Redesigning a nanobody against a Massilia DUF4926 protein

The target is a DUF4926 domain-containing protein from Massilia sp. CF038, possibly a single domain of it: MVDPKIKLYDAVRIKGLSQPHVFESDCFNMRQPRVGDVAYVIEIYEGPPGYELECSGENGITEWLLAFSPEEVELEKVAGSANG

The starting binder is a 118-residue nanobody: QVQLVESGGGLVQAGGSLRLSCVVSGSISGGYIIGWYRQAPGKQRELVAAISSRGLIRYVDSVKGRFTISKDNAKKTVYLQMNSLKPEDTADYFCNLTDLWNRGDTVWGQGTQVTVSS

Predicted starting complex, target first:
């Protein structure tokens, strides 16, 4: 079940991860996500429930872009997120 | 079931332009990435540019400033506008689609040949 307080385009911090056992790089996935990463909510899915998250490095280049079920990721909304 | 069909390849002189199209048929109900790749004879297939279903875009350095990826959701088409073409851009160009949920569900198109003459 997705957290109803998290909205599209919010900044969220990864507080916990349950990851697939294999990481494969692709055109948007240069590294696997890590606890402590700050990502933006690109989409919130309902069937099945989940989050599409994007994490960029300081140069604005995407480091990963992945969809997670709510069980796979623990998120904390970053204070001061302006997006509603 | 998803299928991809590329078109728009051809023979062009250096400095010229081409626009490739990748038409997506079938149903997709989640997040995805469409990438353009190219493969020259005797070389490995390499990424050129990619666009996500929500409009995130990436280019490799060798095409940055010359190529533009875009999409038209109504036509279910992803474009690659290639300007200032060089002989080094000669390759077979492929689009693919990767599902952000099920990363093993990659679909490839058949390819379209681009030949850039001096």
């Amino acid at each position: 079940m997705v957290d109803p307080k998290i909205k599209l385009y919010d900044a969220v911090r990864i507080k916990g991860l349950s990851q697939p056992h294999v990481f494969e790089s692709d055109c948007f996935n240069m590294r696997q996500p890590r606890v402590g990463d700050v990502a933006y909510v690109i989409e919130i899915y309902e069937g099945p429930p989940g989050y599409e998250l994007e994490c960029s490095g300081e140069n604005g280049i995407t480091e990963w872009l992945l969809a997670f079920s709510p069980e796979e990721v623990e998120l904390e909304k970053v204070a001061g997120s302006a997006n509603g | 079931q998803v299928q991809l069909v590329e078109s728009g390849g051809g023979l062009v002189q250096a400095g010229g332009s081409l626009r490739l199209s990748c038409v997506v048929s079938g149903s997709i109900s989640g997040g995805y990435i469409i990438g353009w790749y190219r493969q020259a004879p005797g070389k490995q297939r390499e990424l050129v540019a990619a666009i996500s279903s929500r409009g995130l875009i990436r280019y490799v350095d060798s095409v940055k400033g010359r190529f533009t990826i875009s999409k038209d959701n109504a036509k279910k088409t992803v474009y690659l506008q290639m300007n200032s073409l060089k002989p080094e851009d000669t390759a077979d160009y492929f689009c693919n689609l990767t599902d952000l949920w099920n990363r093993g569900d990659t679909v490839w198109g058949q390819g379209t040949q681009v030949t850039v003459s001096s």

The site spans target strands carrying I42, E43, Y45, E52 and L65 through F68, a loop containing D26, C27 and F28, and a helix bearing E72. Numbering is sequential along each chain, not an antibody scheme, and all mutations are in the binder. Every structure and binding verdict here is computed rather than measured.

Problem. Could R to K at position 54, T to K at 98 and W to L at 101 give the binder a tighter hold?

Solution. Yes, a tighter hold is predicted. In CDR3, K98 reaches target D26, while L101 keeps target Y45 and A67 and trades G50, F68 and S69 for P48. In CDR2, position 54 loses its salt bridge to target E43. No mutation earns the credit alone. This variant becomes the working design, the reference until another beats it.

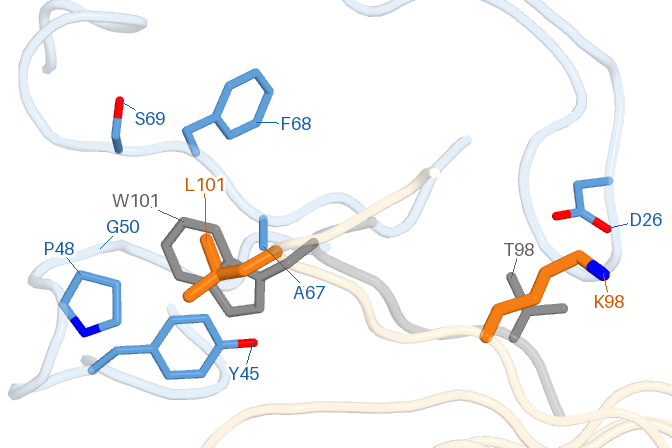
W to L at 101 and T to K at 98 near target Y45 and D26, with old side chains gray, new ones orange and target residues blue. Only one of the repeated predictions is pictured each time, with dashes for its possible hydrogen bonds; the text counts only contacts that most of the models share.

Problem. How do S to Q at position 29 and I to W at 57 affect the favorability of binding?

Solution. It goes down in the model. Q29 loses serine's faint contact with target G47, and W57 still only grazes target F28. These contacts hardly explain the decline.

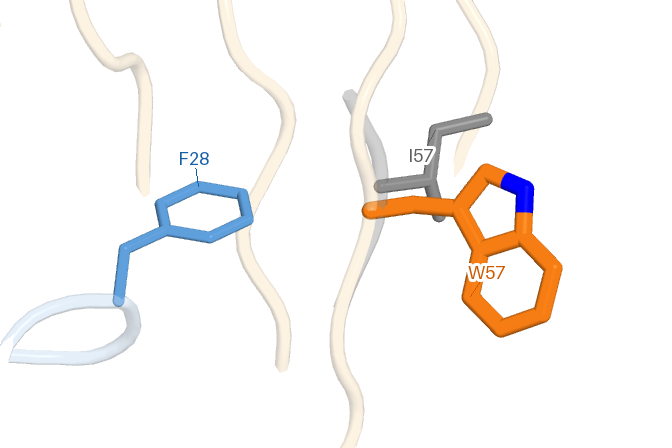
I to W at 57, near target F28.

Problem. How does a variant with S to R at position 29 and L to S at 100 fare against the working design?

Solution. It is predicted to fare much worse. Binder L100 lay against target E52, and a small polar serine may leave a gap, but the variant cannot be placed reliably.

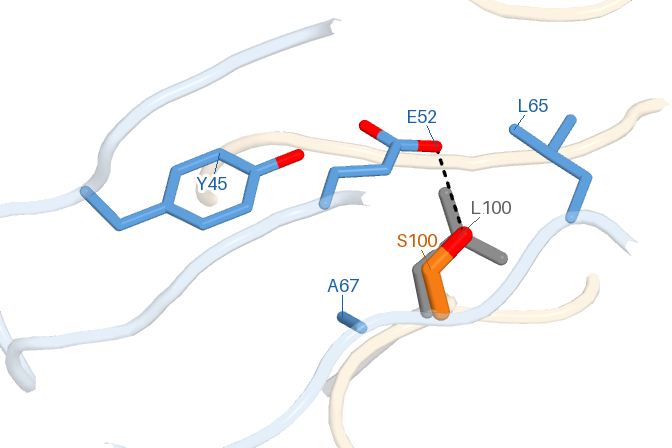
L to S at 100, near target E52.

Problem. Is binding better after S to L at position 29 and L to F at 100?

Solution. No, predicted binding is far worse. No trustworthy pose emerges. A rigid ring may not fit leucine's place beside target E52, though position 29 also changes.

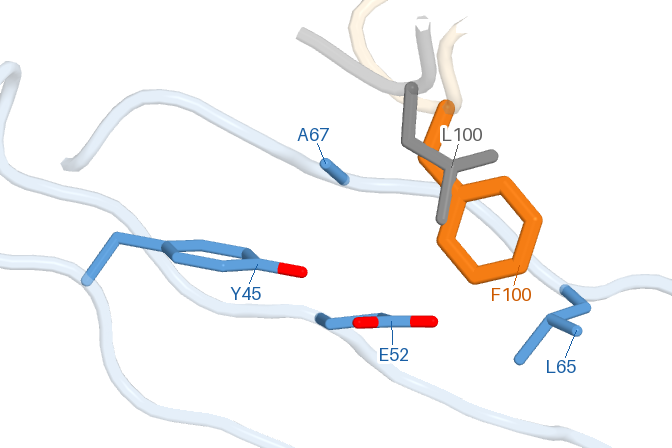
L to F at 100, near target E52.

Problem. Do A to Y at position 50 and I to V at 51 make the binder stick better?

Solution. No, computed binding is much worse, and the pose is uncertain. Binder A50 nestled against target C27 and F28, where tyrosine plausibly lacks room; I51 only brushed F28.

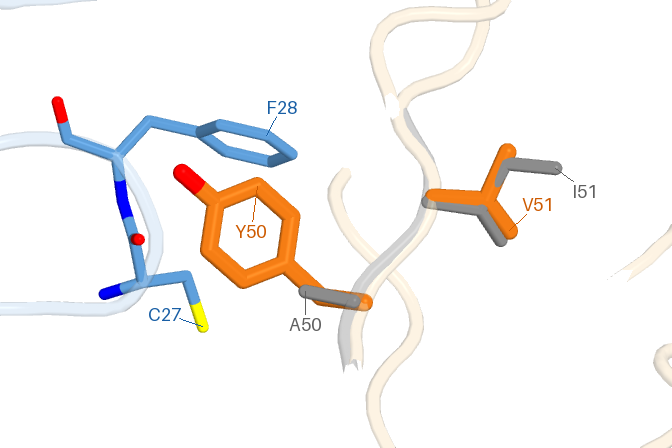
A to Y at 50 and I to V at 51, overlaid on the earlier pose near target C27 and F28.

Problem. Could G to S at position 31 and S to R at 52 tighten the hold?

Solution. No, the predicted hold is looser. Both new residues make polar contacts with target E52, but G31's backbone hydrogen bond to target Y45 disappears. The binder shifts and loses packing on target C27, which may outweigh the gains.

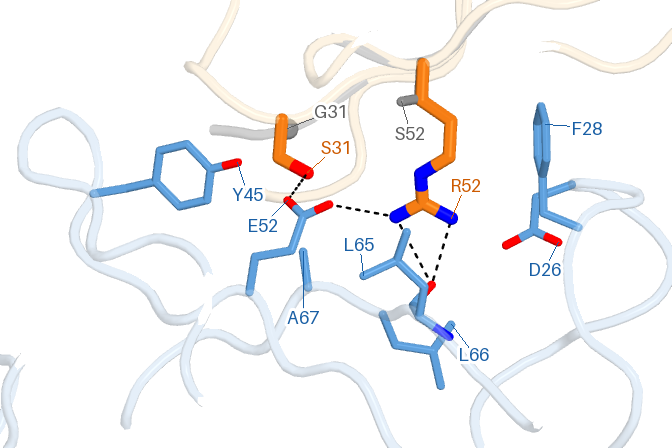
S to R at 52 and G to S at 31 near target Y45 and E52, with the old binder overlaid on the new pose.

Problem. How is the favorability of binding affected by K to T at position 98 and R to P at 103?

Solution. It is predicted to fall. K98 touched target D26, while R103 bonded to the backbone of target A67 and paired with E72. Neither replacement keeps a steady contact, suggesting that positive charge suits these acidic spots.

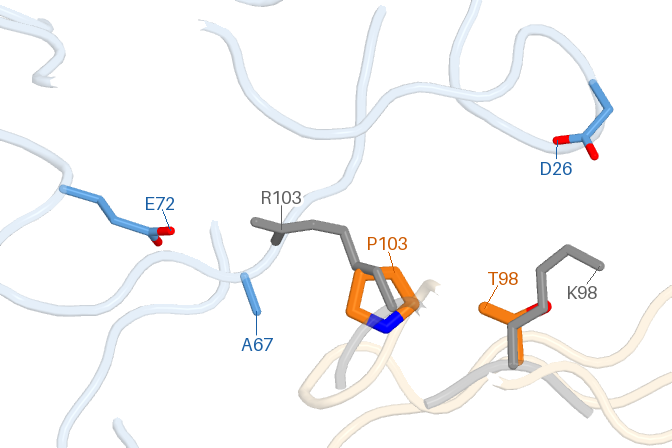
R to P at 103 and K to T at 98, near target D26, A67 and E72.

Problem. How does a variant with Y to W at position 32 and I to V at 33 fare?

Solution. It fares better in the model, and both CDR1 mutations are kept. The smaller V33 retains target C27 and F28 but releases L65, which binder L100 now touches. Position 32 has no steady contact either way, so the cause is unclear.

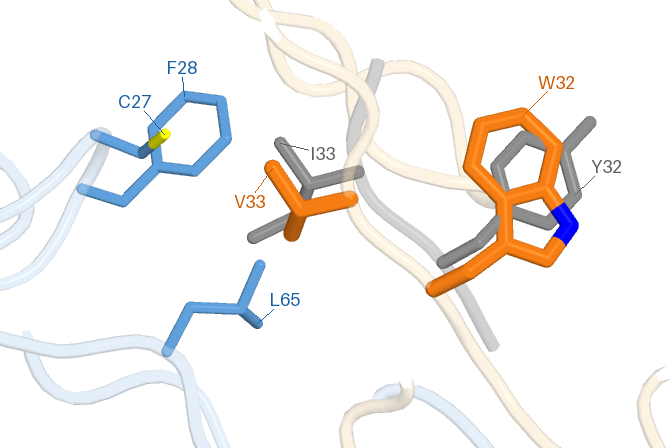
I to V at 33 and Y to W at 32, with target C27, F28 and L65.

Problem. Is binding better after I to L at position 51 and L to A at 100?

Solution. No, it is predicted to be far worse, with no dependable pose. Alanine probably cannot replace leucine's packing on target E52 and L65, although position 51 may contribute.

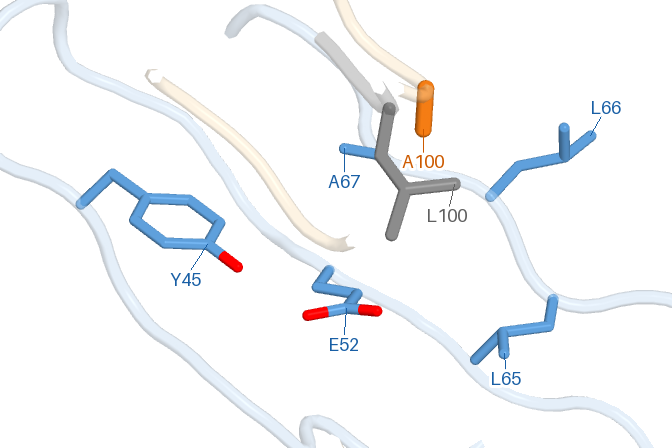
L to A at 100, near target E52 and L65.

Problem. Does L to Y at position 100 make the binder stick better?

Solution. No, modeled binding is much worse. This mutation alone leaves the pose unresolved, suggesting that leucine's place against target E52 and L65 poorly accommodates a large ring.

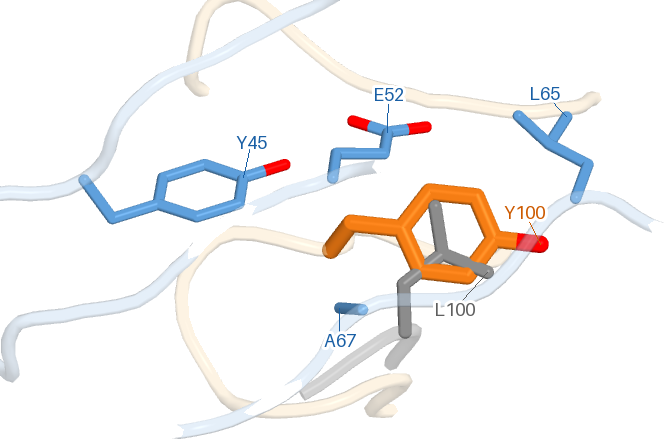
L to Y at 100, near target E52 and L65.

Problem. Could D to G at position 99 give a tighter hold?

Solution. Yes, the computed hold is tighter, and G99 joins the working design. Neither residue steadily touches the target, but binder L101 gains target G50 while L100 releases target L65. Glycine may relax the loop, or shedding negative charge may help near an acidic surface.

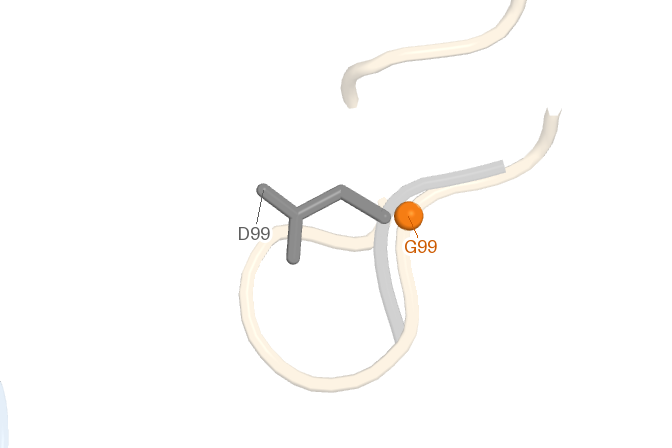
D to G at 99, with no target residue close enough to draw.

Problem. How do N to D at position 102, R to P at 103 and D to L at 105 affect the favorability of binding?

Solution. It drops sharply in the prediction. Proline forfeits arginine's contacts with target H21, A67 and E72, and binder L101 loses target G50 and F68, perhaps through loop distortion. Positions 102 and 105 have no steady contacts.

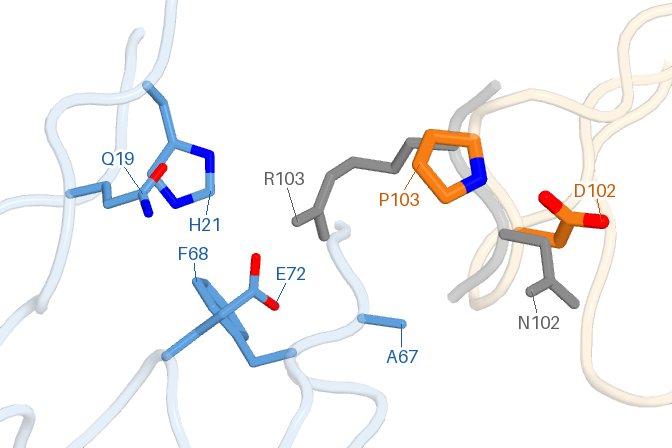
R to P at 103 and N to D at 102, near target H21, A67 and E72.

Problem. How does a variant with G to D at position 104 and D to L at 105 fare?

Solution. It is predicted to fare better and becomes the working design. Neither position steadily touches the target, but binder framework residue Y37 now rests against target D26. The benefit is presumably indirect.

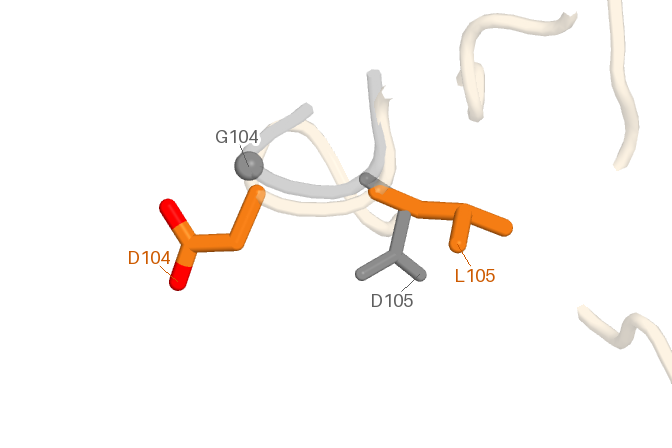
G to D at 104 and D to L at 105, with no target residue close enough to draw.

Problem. Is binding better after S to T at position 52 and K to I at 98?

Solution. No, computed binding is far worse. T52 packs more closely on target F28 and L65, but I98 cannot keep lysine's salt bridge to target D26, and binder Y37 loses its hydrogen bond there too. Abandoning that aspartate is the likelier cost.

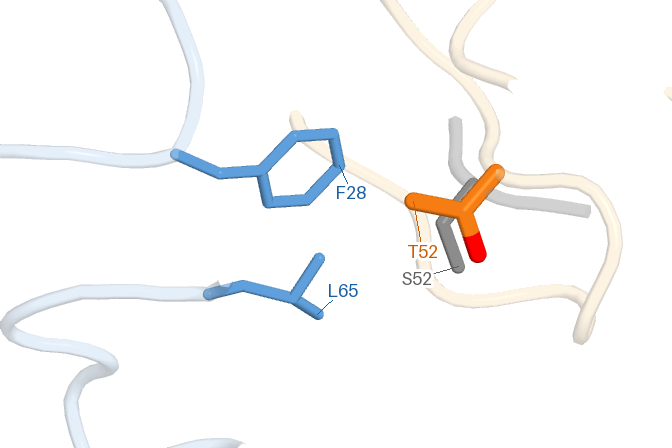
S to T at 52, near target F28 and L65.

Problem. Do G to N at position 35, I to T at 51 and K to E at 54 make the binder stick better?

Solution. No, predicted binding worsens. E54 gains a hydrogen bond to target Y45 but exchanges a salt bridge for likely repulsion from target E43 and E52. Binder V33 and Y37 also lose target C27 and D26, respectively.

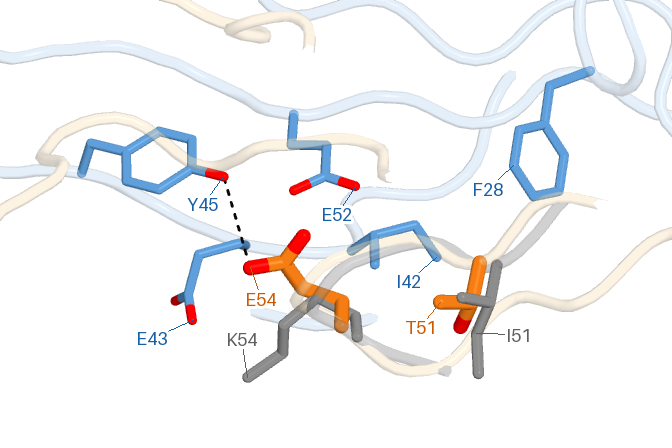
K to E at 54 and I to T at 51, near target F28, E43 and E52.

Problem. Could I to L at position 57 and L to F at 100 tighten the hold?

Solution. No, the modeled hold is much looser. Position 57 still just skims target F28, while F100 adds target L65 and A67 to E52. The contacts do not explain the loss, though it echoes the other replacements of L100.

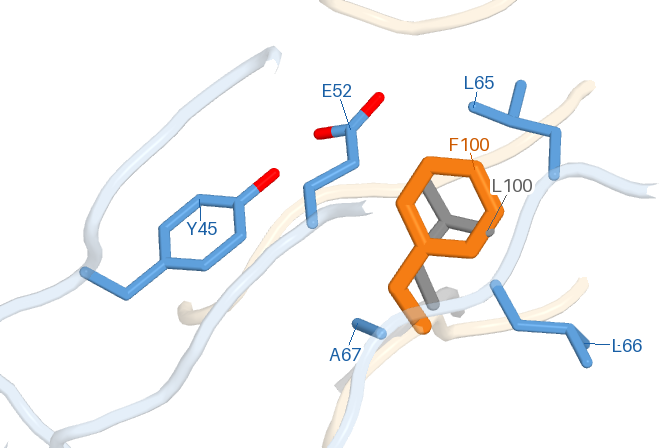
L to F at 100, near target E52, L65 and A67.

Problem. How is the favorability of binding affected by G to F at position 30, R to Y at 58 and L to V at 101?

Solution. It is predicted to fall steeply, with no reliable pose. R58 had bonded to the backbone of target C27, L101 had covered the patch around target Y45, and G30 had grazed that tyrosine. Any of the mutations could be responsible.

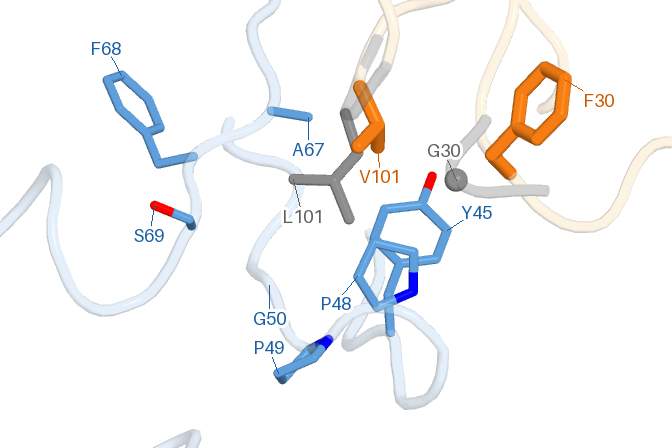
L to V at 101 and G to F at 30, near target Y45, P48 and F68.

The best design overall is the working design completed by the mutations at 104 and 105: QVQLVESGGGLVQAGGSLRLSCVVSGSISGGWVIGWYRQAPGKQRELVAAISSKGLIRYVDSVKGRFTISKDNAKKTVYLQMNSLKPEDTADYFCNLKGLLNRDLTVWGQGTQVTVSS

It carries W32, V33, K54, K98, G99, L101, D104 and L105, has a confidently modeled interface, and is predicted to bind far better than the start.

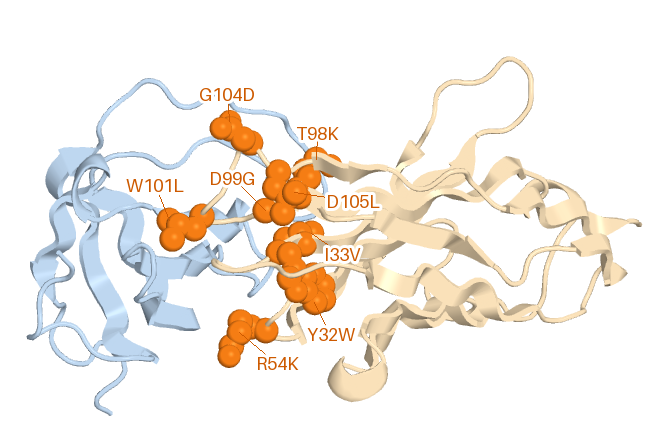
The final complex, with the target pale blue, the binder pale orange and mutated side chains as orange spheres.

What does this target want? The predictions favor positive binder side chains facing its acids: K54 at target E43, K98 at D26 and R103 at E72, with binder Y37 also hydrogen bonding to D26. They favor compact nonpolar residues, binder V33 and A50, against target C27 and F28, flanked by binder L47, L56 and R58. In CDR3 they favor leucine at 100 against target E52, with L101 covering target Y45, P48, G50, A67 and F68.

The predictions argue against replacing L100, since every variant that does so, with a smaller or an aromatic residue, fares far worse. Less directly, because these mutations come in groups, they discourage bulk at binder position 50, an acid at 54, an uncharged residue at 98 and proline at 103.